# Recognition of a YgiT-type zinc finger protein by an antibody Fv

A strand valine at this site is held in two ways, through a hydrogen bond to its backbone and through nonpolar contact. It belongs to the target, a bacterial YgiT-type zinc finger domain-containing protein. All structures and effects described here are computed predictions, plausible but untested by experiment.

Target: MNCQICGKKSASIKKVTKSFGRGPRLVVIEDIPVLSCSSCHESYVTADTAREIDRIRKNRTAIGKAKRVLVASFKESAA

Starting Fv: VH: DVQLQESGPGLVKPSQSLSLTCSVTGYSSTIIPNWNWIRQFPGNKLEWMGYINPFGTPYYNPSLKNRVSITRDTSKNQFFLKLNSVTAEDTARYYCTRFSPFRAYWGQGTLVTVSA VL: DIVMTQSQKFMSTSVGDRVSITCKASQNIGKYLAWYQQKPGQSPKLLIYSASNRATGVPDRFTGSGSGTDFTLTINNMKSEDLADYFCQQDSSQTLTFGAGTKLELK

Antibody residues carry H: for the heavy chain or L: for the light chain, and target residues have no prefix. Numbering is sequential along each chain.

The starting contacts come from the heavy chain. In CDR-H1, the backbone of H:I32 bonds to that of the valine, V45, and H:T30 pairs likewise with A47. In CDR-H2, H:F55 lies among V16, K18, F20, I32, V34 and I53. CDR-H3 reaches I5, C6, C40 and E42, while framework residues H:R72 and H:T74 engage the helix bearing D54. This Fv is the first working design, and each variant is made from, and compared with, the working design of the moment.

## 1. H:I32Q/H:G56D

H:I32Q/H:G56D is predicted to diminish binding sharply. Beforehand, H:I32 rests against V45, A47 and A50, and the H:G56 backbone bonds to R57. The variant cannot be placed reliably, so its contacts are unknown. Glutamine may be too polar for this patch, or aspartate may strain CDR-H2. Neither is kept.

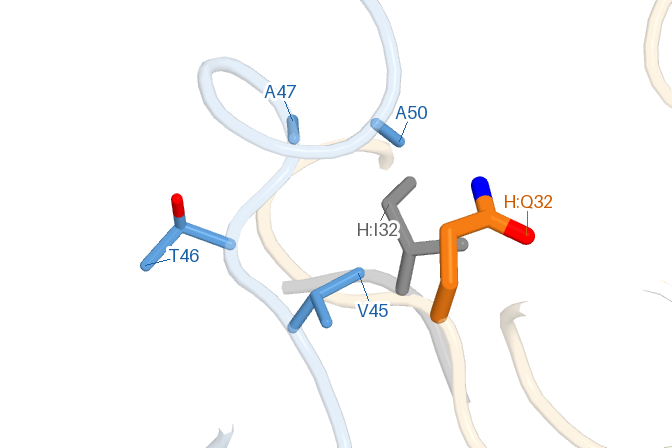
H:I32Q beside V45, T46, A47 and A50, with the old side chain gray, the new one orange and target residues blue. Only one of the repeated predictions is pictured each time, with dashes for its possible hydrogen bonds; the text counts only contacts that most of the models share.

## 2. H:P33G/H:G56F

With H:P33G/H:G56F, the modelled interaction gets much weaker. H:P33 in CDR-H1 only grazes I5, S43 and Y44, and the variant has no dependable bound arrangement. H:G56 is again replaced, hinting that its bond to R57 needs glycine, although losing proline could also loosen CDR-H1. The starting Fv stays.

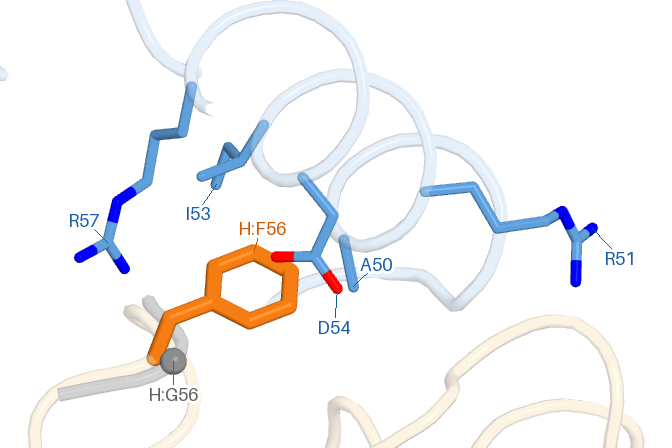
H:G56F, overlaid on the earlier design's pose, near A50, I53, D54 and R57.

## 3. H:S29G/H:T30V

The CDR-H1 pair H:S29G/H:T30V is predicted to be deleterious. H:V30 preserves the backbone bond to A47, while H:G29 gives up serine's faint contact with that residue. So small a change does not readily explain the result, though added flexibility may contribute. Both replacements are dropped.

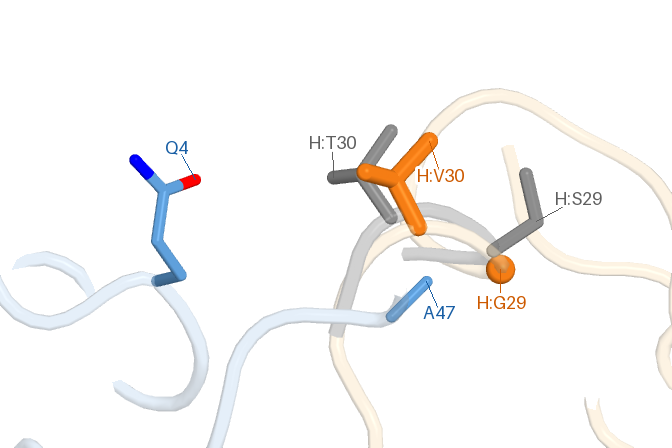
H:S29G/H:T30V with target residues Q4 and A47.

## 4. H:I31Y/H:S100V

H:I31Y/H:S100V is predicted to diminish binding and is set aside. Tyrosine meets Q4 and Y44 as isoleucine does. In CDR-H3, valine settles against I5, where serine only skims I5 and E42. H:S29 also gains a backbone bond to A47, and H:F55 reaches V45. These added contacts leave the decline unexplained.

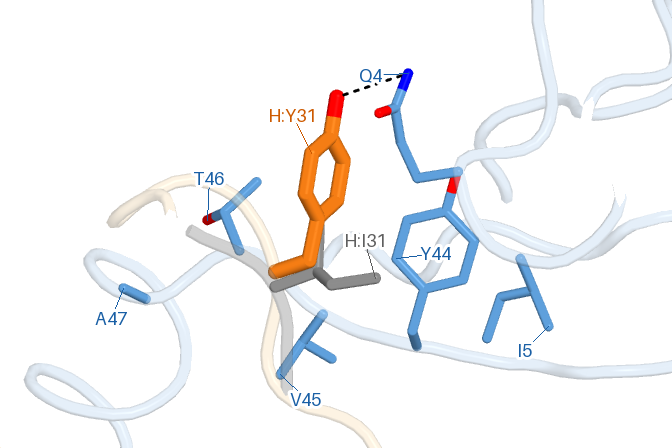
H:I31Y among Q4, I5, Y44 and V45.

## 5. H:P33M/H:R103Y

H:P33M/H:R103Y is predicted to boost binding and becomes the working design. Methionine lies against I5, which proline scarcely reaches. In CDR-H3, tyrosine brushes I5 where arginine has no lasting contact, and H:F102 adds C40. Better nonpolar coverage around I5 is a plausible cause, but the replacements cannot be credited separately.

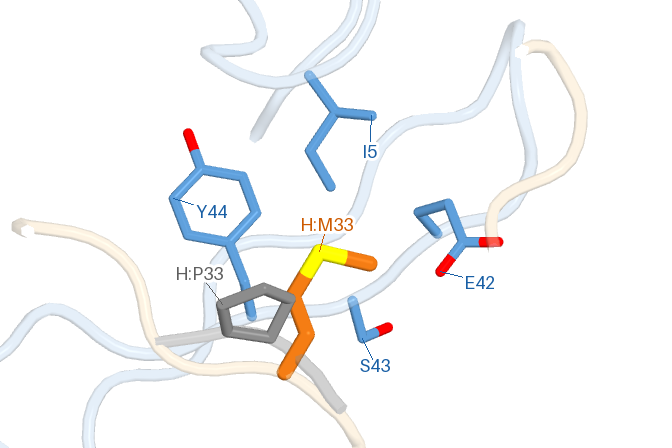
H:P33M next to I5, E42, S43 and Y44.

## 6. H:T57E/H:P101G

The modelled interaction gets stronger with H:T57E/H:P101G. In CDR-H2, threonine's glancing contacts with F20 and R57 give way to a glutamate that forms a salt bridge with K18 and leans on F20. In CDR-H3, glycine exchanges proline's packing against E42 for a backbone hydrogen bond, perhaps using the amide hydrogen that proline lacks. H:F55 loses V16, but the new polar pairings appear to outweigh that. Both replacements are carried forward.

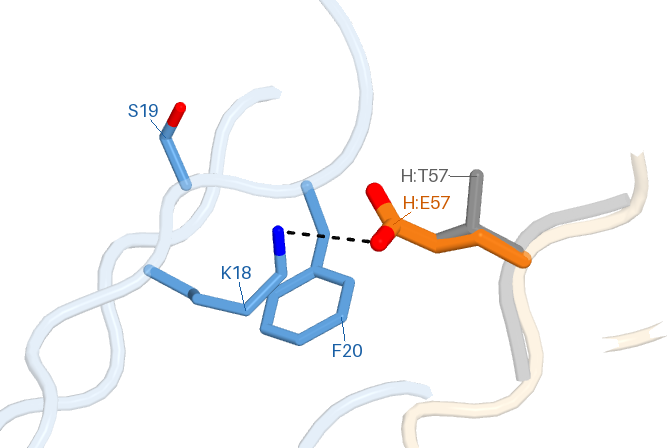
H:T57E alongside K18, S19 and F20.

## 7. H:P54N/H:G101N

H:P54N/H:G101N is predicted to be deleterious. H:N101 keeps the backbone bond to E42 and adds hydrogen bonds to E42 and the C40 backbone. In CDR-H2, however, proline's packing against V45 dwindles to light touches on S43, Y44, V45 and A50. A polar amide probably suits this largely nonpolar surface poorly. The working design is unchanged.

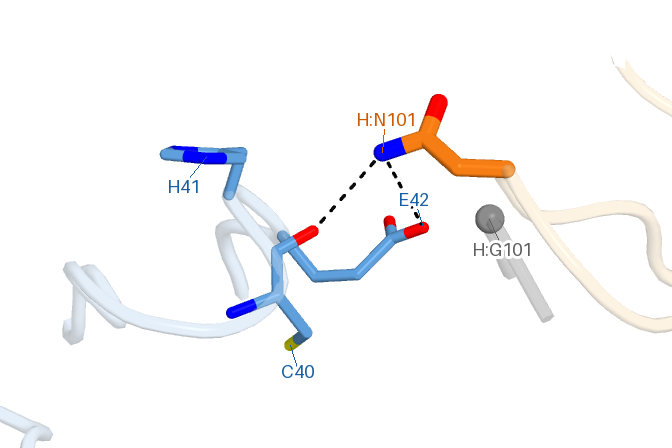
H:G101N near C40, H41 and E42.

## 8. H:S29L/H:M33L

Under H:S29L/H:M33L, the modelled interaction gets weaker. H:L29, like serine, only grazes A47. H:L33 retains I5 but trades E42 for Y44, and neighbouring H:I32 loses its packing against V45. Branched leucine may shift the loop where flexible methionine fits, although either replacement could be responsible. Neither is retained.

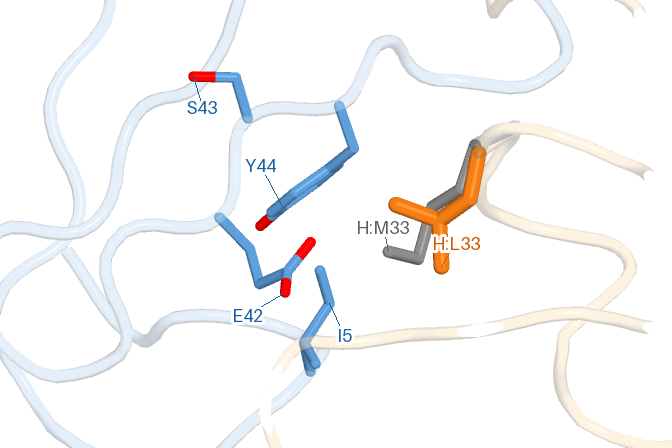
H:M33L with I5, E42, S43 and Y44.

## 9. H:F55Y/H:F102L

H:F55Y/H:F102L is predicted to be roughly neutral. Tyrosine keeps K18, F20, I32, V34 and the backbone bond to R57, losing only I53. Leucine holds C6 but releases I5 and C40. Both positions seem to tolerate these related side chains, and the working design keeps its phenylalanines.

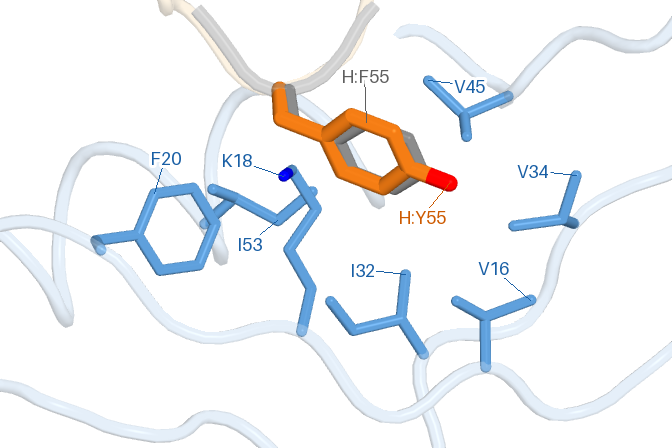
H:F55Y amid K18, F20, I32, V34 and I53.

## 10. H:I31S/H:F55R

H:I31S/H:F55R is predicted to be strongly deleterious and is discarded. No trustworthy complex emerges, so only the old contacts offer guidance. Serine is probably too small to cover Q4 and Y44. Arginine would bring positive charge into the hydrophobic pocket of H:F55, close to K18.

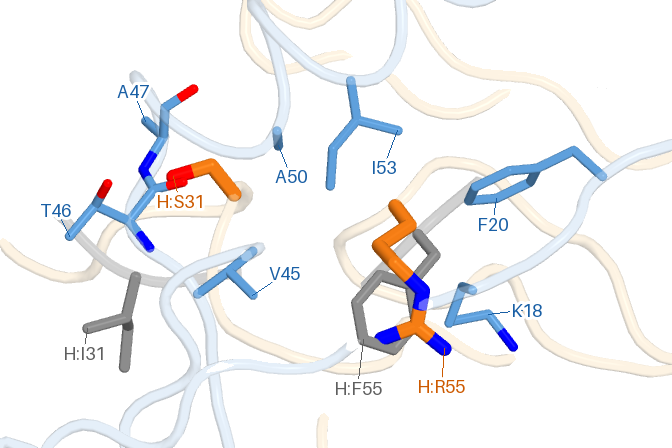
H:I31S/H:F55R, overlaid on the earlier design's pose, with K18, F20, V45 and I53.

## 11. H:Y27K/H:P54M

H:Y27K/H:P54M is predicted to be beneficial, and both replacements enter the working design. Where proline engages V45, methionine spans V34, S43, Y44 and V45, although H:F55 loses I53. Neither tyrosine nor lysine at H:27 in CDR-H1 makes persistent contact. The broader reach of methionine is the likelier cause, but an indirect effect of lysine remains possible.

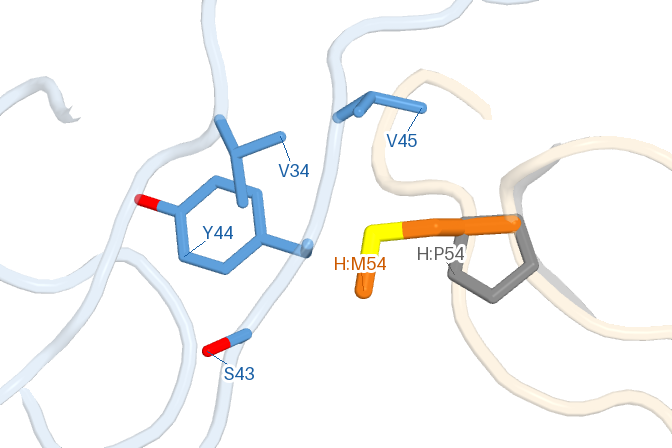
H:P54M beside V34, S43, Y44 and V45.

## 12. H:I31V/H:G101Y

With H:I31V/H:G101Y, the modelled interaction hardly changes. Valine still covers Q4 and Y44, and tyrosine maintains the backbone bond to E42, while H:F102 loses I5. A bond made through the main chain may explain why H:101 accepts such a large side chain. The working design stands.

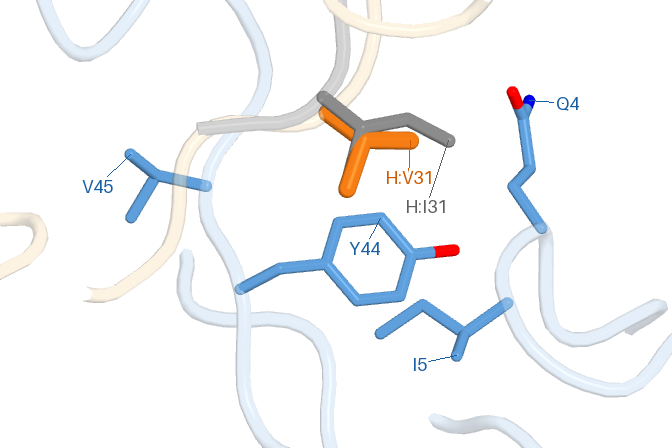
H:I31V near Q4, I5, Y44 and V45.

## 13. H:M33I/H:M54W

H:M33I/H:M54W is predicted to diminish binding greatly. Isoleucine contacts Y44 in place of I5 and E42. Tryptophan keeps V34, S43 and V45 but loses Y44, and H:F55 exchanges V34 for I53. Branching at one position and rigid bulk at the other may fit the strand less well than the methionines, which both stay.

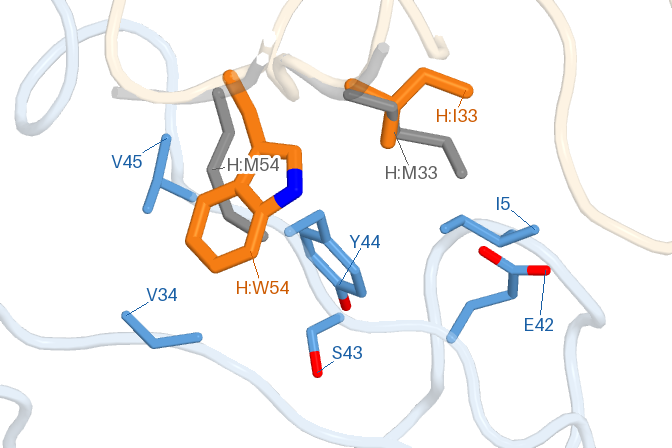
H:M33I/H:M54W with I5, V34 and E42 through V45.

## 14. H:E57G/H:F102I

The modelled interaction gets far weaker with H:E57G/H:F102I, and the pair is rejected. Glycine forfeits the K18 salt bridge and the F20 contact, merely brushing R57. Isoleucine retains I5 and C6 but not C40, and H:M54 loses V34. Since leucine at H:102 is tolerated in variant 9, suspicion falls mainly on the missing glutamate, though its effect is not isolated.

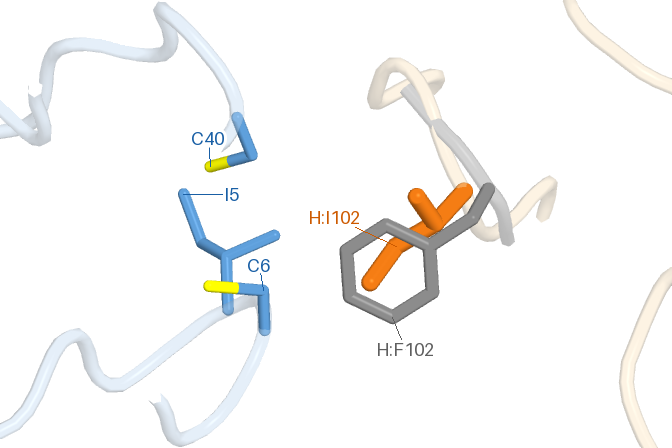
H:F102I next to I5, C6 and C40.

## 15. H:G101K/H:F102Y

H:G101K/H:F102Y is predicted to be about neutral and is not adopted. Lysine preserves the backbone bond to E42, while tyrosine keeps C40 and lets go of I5 and C6. This part of CDR-H3 again appears permissive.

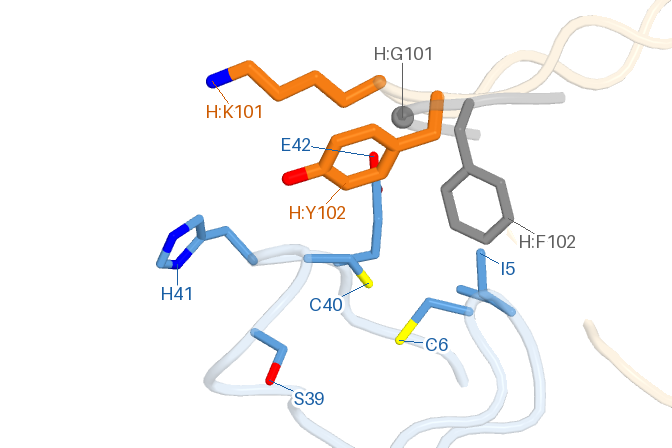
H:G101K/H:F102Y with I5, C6, C40 and E42.

## What the target asks of a binder

The best design overall is variant 11, which carries H:Y27K/H:P33M/H:P54M/H:T57E/H:P101G/H:R103Y. It is predicted to bind far better than the starting Fv, and its interface is modelled with confidence.

Final Fv: VH: DVQLQESGPGLVKPSQSLSLTCSVTGKSSTIIMNWNWIRQFPGNKLEWMGYINMFGEPYYNPSLKNRVSITRDTSKNQFFLKLNSVTAEDTARYYCTRFSGFYAYWGQGTLVTVSA VL: DIVMTQSQKFMSTSVGDRVSITCKASQNIGKYLAWYQQKPGQSPKLLIYSASNRATGVPDRFTGSGSGTDFTLTINNMKSEDLADYFCQQDSSQTLTFGAGTKLELK

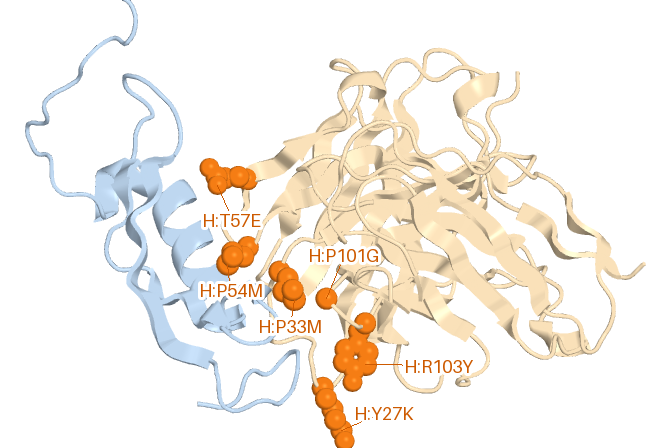
The whole final complex, with the target pale blue, the binder pale orange and side chains that differ from the start as orange spheres.

The predictions favor a binder whose H:T30 and H:I32 backbones pair with A47 and V45, with aliphatic side chains at H:31 and H:32. Flexible, nonpolar methionines suit H:33, against I5 and E42, and H:54, across V34 and S43 to V45. CDR-H2 does best with an aromatic ring at H:55, glycine at H:56 beside R57, and glutamate at H:57 facing K18. The framework contacts of H:R72 and H:T74 with D54 persist but are never varied.

CDR-H3 allows more freedom. Glycine, tyrosine and lysine at H:101 all support the backbone bond to E42, and phenylalanine, leucine or tyrosine can serve at H:102.

Because replacements come in pairs, the cautions are inferences. The predictions disfavor polar or charged residues at H:31, H:32, H:54 and H:55, branched residues at H:33, tryptophan at H:54, and the loss of H:G56 or H:E57. Extra hydrogen bonds are no assurance of stronger predicted binding, especially when nonpolar packing is given up elsewhere.